Mutating a nanobody against a threonyl-tRNA synthetase editing domain protein

The target was a threonyl-tRNA synthetase editing domain-containing protein from Gammaproteobacteria.

Target sequence: MKLLVFHAKSFRFEPEKRSSELGPEAPPPGSSEITDALVAFVHCEPRDANRRDAVIKQAVKYFEWLSRKRELSKFLLHSFAHLDEERAPPEVALDLLGTLAEQLRGKGFEVLETPFGWSLSWTLATPGHPHAKTFKVL

Starting nanobody sequence: QVQLVESGGGLVQAGGSLRLSCAASGITFSDYYMAWYRQDPGKQRALVARIYFAGLTTYDDSVKGRFTISRDNAKNTVHLQMNSLKPEDTAVYYCNAVYPYIGVDYWGQGTQVTVSS

Modelled complex:
């Protein structure tokens, strides 16, 4: 699992086109925005299917650490299969993201998810410091 | 007002079957991830099964092959078919609905499942 995580001053998205039958038939109403949050672009890898519980546990620990380091308690998880040439099957990615979101919510974090299986337009505003983004391979 | 109402719990002998149902109201049901959780005395709720859009399902390893989650978006219902029940399946079972886009979830009141040896 590859994680590209931003300190977002704001992240706004709008669903534009359904790209998978795993996605909802209708988009969420209107545009969505989160502010002062950790926005994670999550690339699920083929090997993650064989170590599901372990990679989720590692991801939760990494996000807990980031939350303390950045003093942010809100997350947005976005499925983003463009950080490598190989990617997990869509069903595996949906399960990993949904489970990760659930476990973070169980830890008391506010967690939003972008609509899986939809192509989005989006904008991201980050502060201009070197810690405004991190990359982690799990 | 959002309501999740569980039914179908009860007492059953080991090796038996139960079918839990959860009726949802006050939500656009097709926009929600649906799940069943269980709670043992003195423990936190644990995921049993989840169903996503388009019928993708996930299960806790302890119930895989014995339990089947399903949803009927036309009737706003989610079900848990529980086969080959064991005494260790005894718990309160909760229906859960998650609207992931704003991070909101809802819980039912729970239904008791008791499996006797």
């Amino acid at each position: 699992m590859k994680l590209l995580v931003f300190h977002a001053k704001s992240f706004r998205f709008e669903p534009e086109k359904r790209s998978s039958e795993l996605g909802p038939e209708a988009p969420p109403p209107g545009s969505s925005e989160i502010t002062d949050a950790l926005v994670a672009f999550v690339h699920c890898e083929p090997r993650d299917a064989n170590r599901r519980d372990a990679v989720i546990k590692q991801a939760v620990k990494y996000f807990e650490w980031l939350s303390r380091k950045r003093e942010l308690s809100k997350f947005l998880l976005h499925s983003f299969a463009h950080l490598d040439e190989e990617r997990a099957p869509p069903e595996v990615a949906l399960d990993l993201l949904g489970t990760l979101a659930e476990q973070l919510r169980g830890k008391g974090f506010e967690v939003l998810e972008t609509p899986f299986g939809w192509s989005l337009s989006w904008t991201l505003a980050t502060p201009g410091h070197p810690h405004a983004k991190t990359f982690k391979v799990l | 007002q959002v309501q999740l109402v569980e039914s179908g719990g009860g007492l059953v002998q080991a090796g038996g079957s139960l079918r839990l149902s959860c009726a949802a109201s006050g939500i656009t049901f097709s926009d929600y991830y649906m799940a069943w959780y269980r709670q043992d005395p003195g423990k936190q709720r644990a995921l049993v099964a989840r169903i996503y859009f388009a019928g993708l399902t996930t299960y806790d390893d302890s119930v895989k092959g014995r339990f089947t989650i399903s949803r009927d978006n036309a009737k706003n219902t989610v079900h848990l078919q529980m086969n080959s029940l064991k005494p260790e399946d005894t718990a309160v079972y909760y229906c859960n609905a998650v609207y992931p886009y704003i991070g909101v979830d809802y819980w039912g009141q729970g239904t008791q499942v008791t499996v006797s040896s």

All structures and outcomes described here were predicted by computation, and none was measured in an experiment.

1. The mutant carrying L56→Q and Y99→W was predicted to be a much weaker binder than the starting design, which remained the baseline. In CDR2, L56 had packed against target E91 and L94, while Y99 in CDR3 had only grazed target P28 and P29. The mutant could not be placed reliably on the target. A polar glutamine may have suited the leucine contact poorly, but the bulkier tryptophan could also have been responsible.

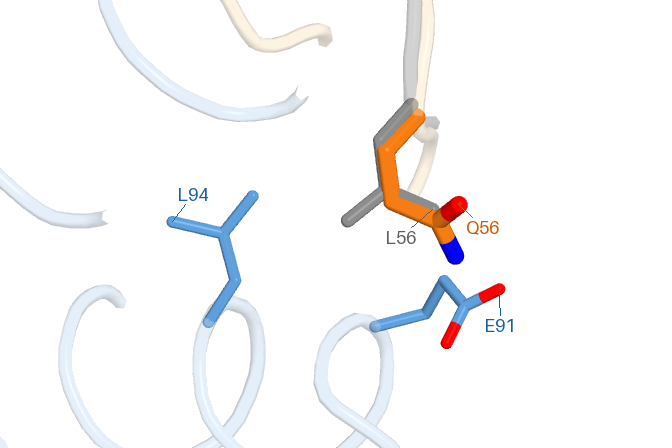
L56→Q beside target E91 and L94, with the old side chain in gray, the new one in orange and target residues in blue. Only one of the repeated predictions is pictured each time, with dashes for its possible hydrogen bonds; the description keeps to bonds found in a majority of the models.

2. The likely effect of Y99→M alone was weaker predicted binding, and it was not kept. Methionine packed against target P29, whereas tyrosine had lightly touched both P28 and P29. That closer contact did not explain the decline.

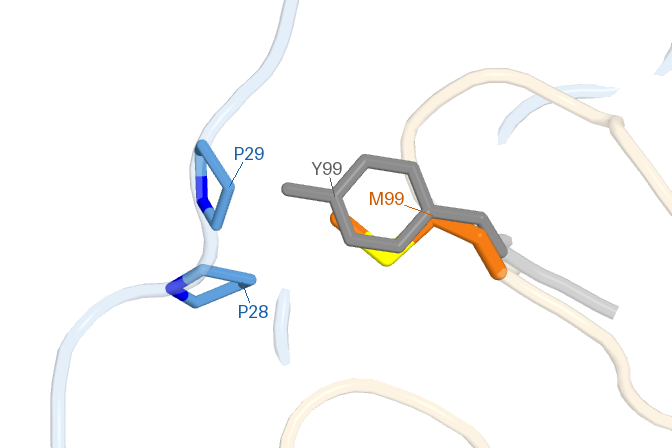
Y99→M beside target P28 and P29.

3. For modelled binding, L56→R with Y101→K was very harmful. The pair put positive charges where L56 had met target E91 and L94 and where Y101, in CDR3, had rested on target P28, T114 and P115. No dependable pose emerged. Either charge may have been a poor match for the nonpolar leucine and proline surfaces, even with the acidic E91 nearby.

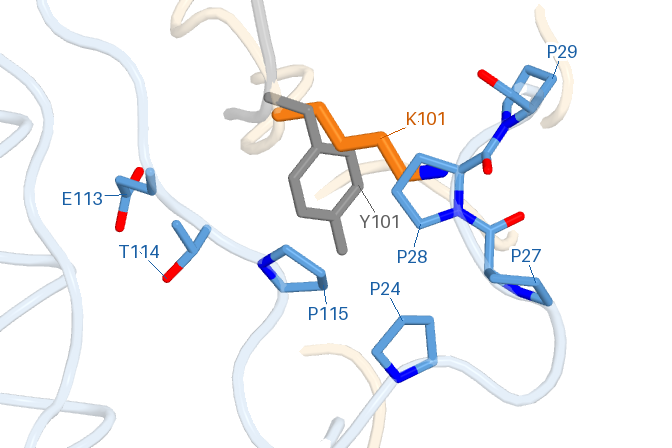
Y101→K laid onto the baseline pose, near target P28, T114 and P115.

4. With V98→G and G103→L, both in CDR3, predicted binding worsened sharply. V98 had brushed target R105, and G103 had brushed target R105, V111 and L112. The mutant had no convincing bound position. Because glycine permits backbone shapes that other residues resist, adding one and removing another may have reshaped the loop.

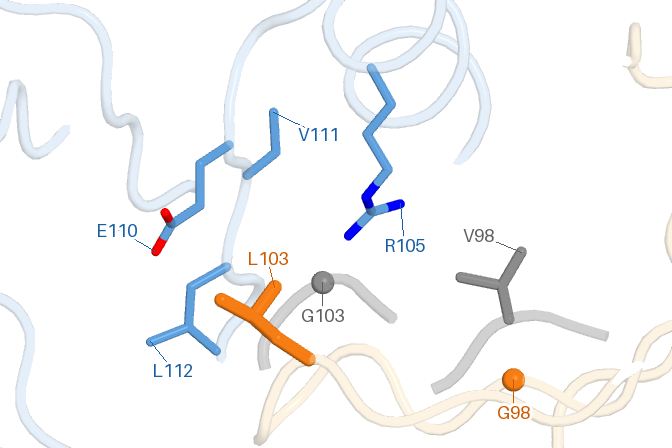
V98→G and G103→L near target R105, E110, V111 and L112.

5. Combining Y33→F with Y101→F gave a far weaker binder in the prediction, with no trustworthy pose. Y33, in CDR1, had made slight contact with target L94 and E113, and Y101 had lain against target P28, T114 and P115. Each mutation removed only a hydroxyl group, which suggested that at least one of the two mattered in this baseline, although the contacts did not show why.

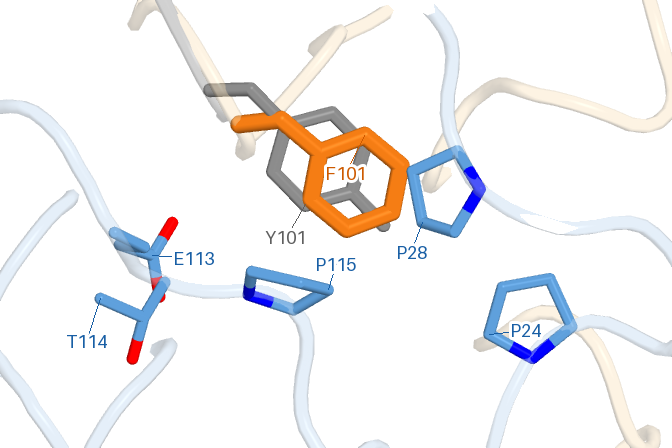
Y101→F near target P28, T114 and P115.

6. The expected effect of Y101→L with I102→V was much weaker binding. Both CDR3 side chains became smaller, one where tyrosine had covered target P28, T114 and P115, the other where isoleucine had just reached target L112. The mutant's placement was uncertain, and the two contributions could not be separated.

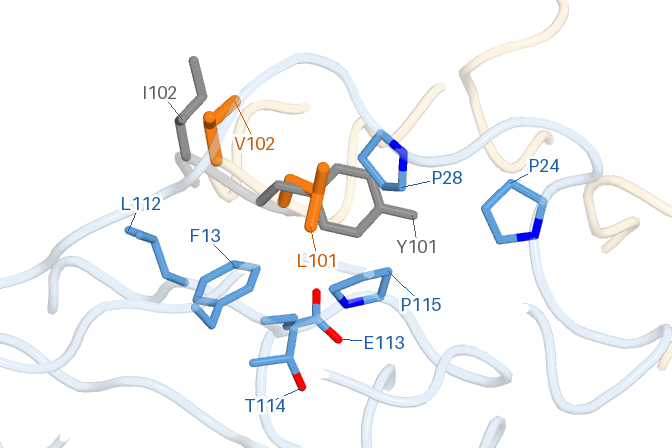
Y101→L and I102→V near target P28, L112, T114 and P115.

7. For computed binding, T58→W was harmful. This CDR2 threonine had packed against D95 on a target helix, and with tryptophan no reliable complex was obtained. A large ring system probably fitted less well beside the aspartate than a small polar side chain did.

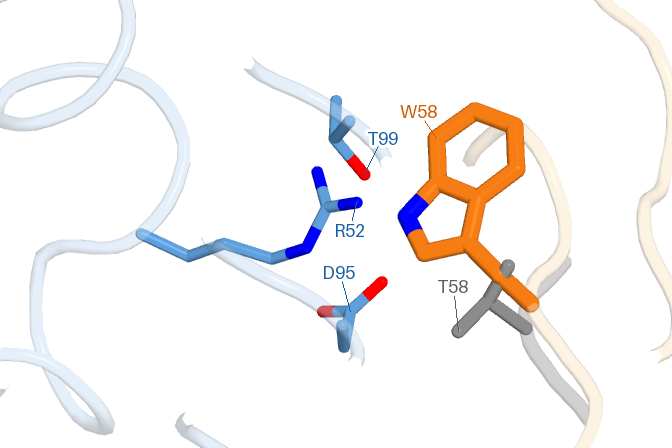
T58→W near target R52, D95 and T99.

8. When Y52→E was paired with V98→D, predicted binding fell steeply and no clear pose remained. Y52, in CDR2, had packed against target L94 and D95, so glutamate both removed an aromatic surface and risked repelling D95. Aspartate at binder position 98 might have attracted target R105, but any such benefit was not enough to rescue the pair.

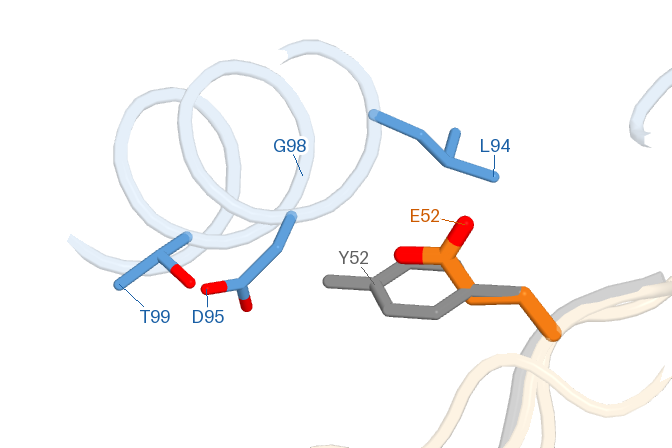
Y52→E laid onto the baseline pose, near target L94, D95, G98 and T99.

9. The mutant with R50→M and G103→S was modelled as a much weaker binder, without a credible pose, so the starting design was still the baseline. R50, in CDR2, had formed a salt bridge with target E102 that neutral methionine could not reproduce. Serine added a side chain where glycine had skimmed target R105, V111 and L112. Either change could have caused the loss.

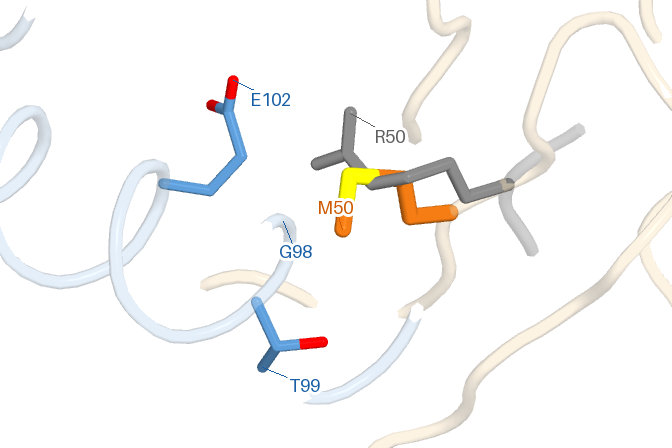
R50→M near target G98, T99 and E102.

10. The predicted effect of D31→N with V98→L was stronger binding, and this mutant became the baseline. In CDR1, D31 had made no steady contact, whereas N31 lightly touched target P24 and A26. L98 packed against target R105, which valine had only grazed, plausibly because leucine reached farther along the arginine's hydrocarbon stem. Neither mutation could be credited alone. Elsewhere, binder R50 traded its salt bridge with target E102 for a hydrogen bond to the backbone of target G98. Binder T58 went from packing against target D95 to hydrogen bonding with it, and framework Y37 lost its packing against target E102.

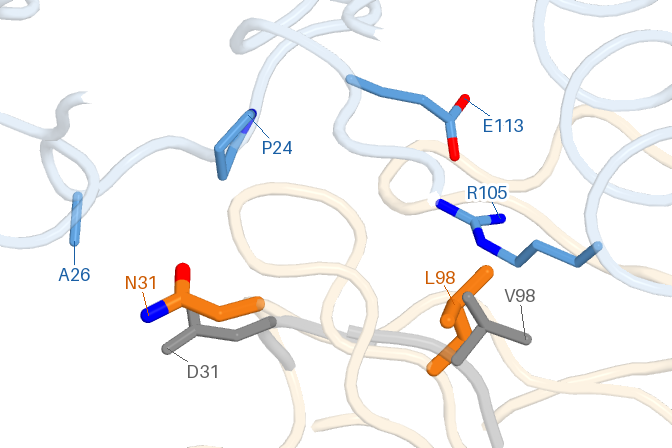
D31→N and V98→L with target P24, A26, R105 and E113.

11. For predicted binding, Y101→L with I102→T was beneficial, and both were carried forward. L101 kept the packing against target P28 and P115 but gave up T114. T102 lightly touched target V111 as well as L112, and binder Y52 gained packing against target D95. The same leucine had been part of the poorly performing mutant 6, so its success here presumably depended on having threonine rather than valine next to it, on the changed baseline, or on both.

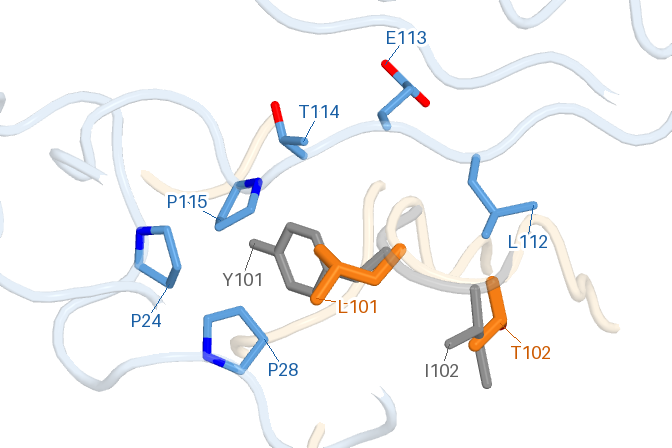
Y101→L and I102→T near target P28, L112, T114 and P115.

12. With N31→Y and Y33→H in CDR1, modelled binding worsened greatly. Y31 packed against target P24, P28 and P29, which asparagine had only brushed, while H33 lost the light contacts with target L94 and E113. Binder R50 and T58 reverted from their hydrogen bonds to their original contacts, and Y52 gained a hydrogen bond to the backbone of target D95. As in mutant 5, replacing Y33 accompanied a large decline, hinting that it supported the interface, though neither mutant isolated it.

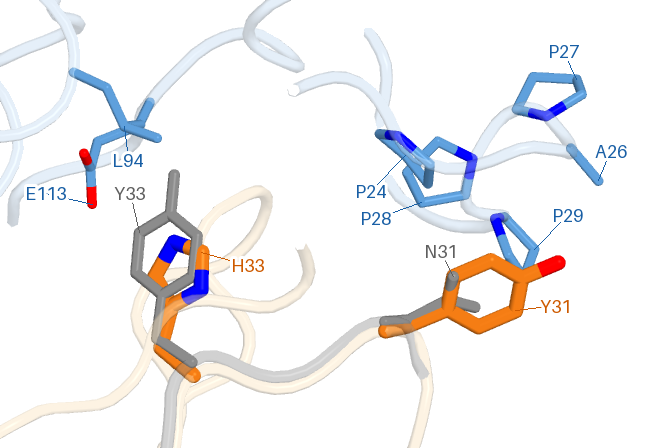
N31→Y and Y33→H with target P24, P28, P29, L94 and E113.

13. As a variant of the baseline, A54→W was predicted to bind far more weakly. The small CDR2 alanine had fitted against target L22, and the tryptophan mutant could not be positioned with confidence. There was probably too little room beside this target loop for so large a side chain, however hydrophobic.

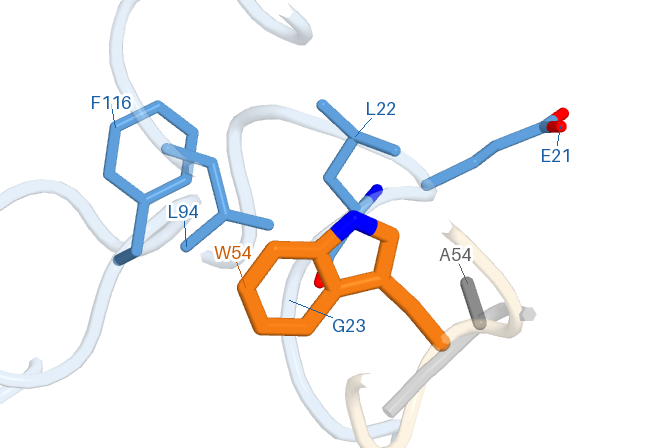
A54→W laid onto the baseline pose, near target E21, L22, G23 and F116.

14. The computed effect of F53→Y was stronger binding, and it joined the baseline. Both rings packed against target G23 and P24 from CDR2, so the contacts did not explain the gain. The added hydroxyl may have suited a partly exposed position while preserving the ring's fit.

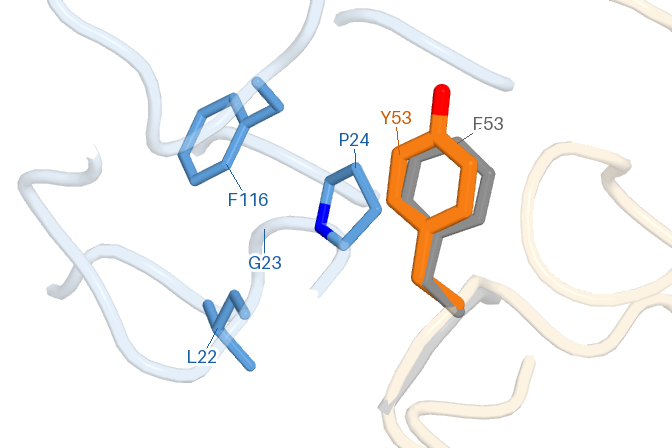
F53→Y near target L22, G23, P24 and F116.

15. For expected binding, G103→K was very harmful, and the baseline stood. Glycine had made only faint contact with target R105 and V111, whereas lysine packed against target E110 and L112 and formed a salt bridge with E110. These favorable-looking contacts did not account for the result. Together with mutants 4 and 9, it suggested that CDR3 needed glycine's small size or backbone freedom here.

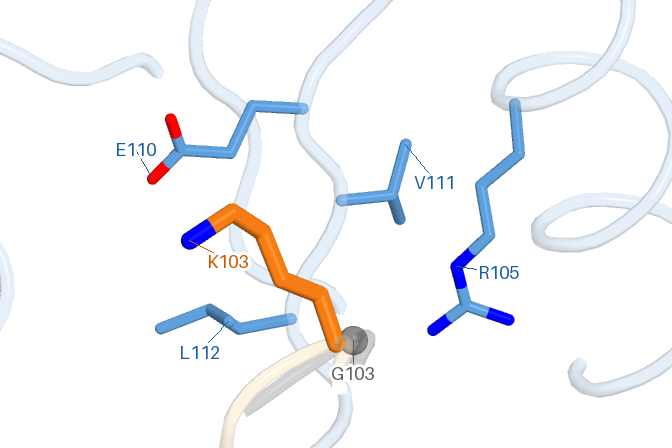
G103→K near target R105, E110, V111 and L112.

The best design was mutant 14, which carried D31→N, F53→Y, V98→L, Y101→L and I102→T. It was predicted to bind far better than the starting nanobody, and its interface was modelled with confidence.

Final sequence: QVQLVESGGGLVQAGGSLRLSCAASGITFSNYYMAWYRQDPGKQRALVARIYYAGLTTYDDSVKGRFTISRDNAKNTVHLQMNSLKPEDTAVYYCNALYPLTGVDYWGQGTQVTVSS

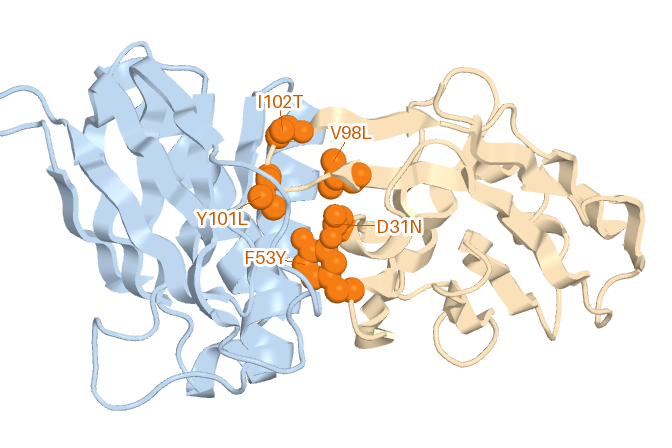
The whole final complex, with the target in pale blue, the binder in pale orange and the side chains that differ from the start as orange spheres.

The predictions favored an interface carried by CDR2 and CDR3. In CDR2, aromatic and nonpolar side chains supplied the packing: Y52 on target L94 and G98, L56 on target E91 and L94, a small A54 on target L22, and tyrosine in preference to phenylalanine at position 53, on target G23 and P24. Polar side chains added hydrogen bonds, from R50 to the backbone of target G98 and from a compact T58 to target R52 and D95. Binder R50 and framework L47 also packed against target E102.

In CDR3, the favored design placed L98 against target R105 and L101 against target F13, P28 and P115, while P100 made a backbone hydrogen bond with target E113. The two leucines were favored in combination with binder N31 and T102, so those residues belonged together.

The predictions argued against tryptophan at binder positions 54 and 58, methionine at 99 and lysine at 103. Less directly, paired mutations argued against other replacements of G103, the loss of Y33, and new charges at the packing positions 52, 56, 98 and 101. Overall, they favored modest changes in size and polarity that preserved the existing packing, and an extra contact or salt bridge was no guarantee of better predicted binding.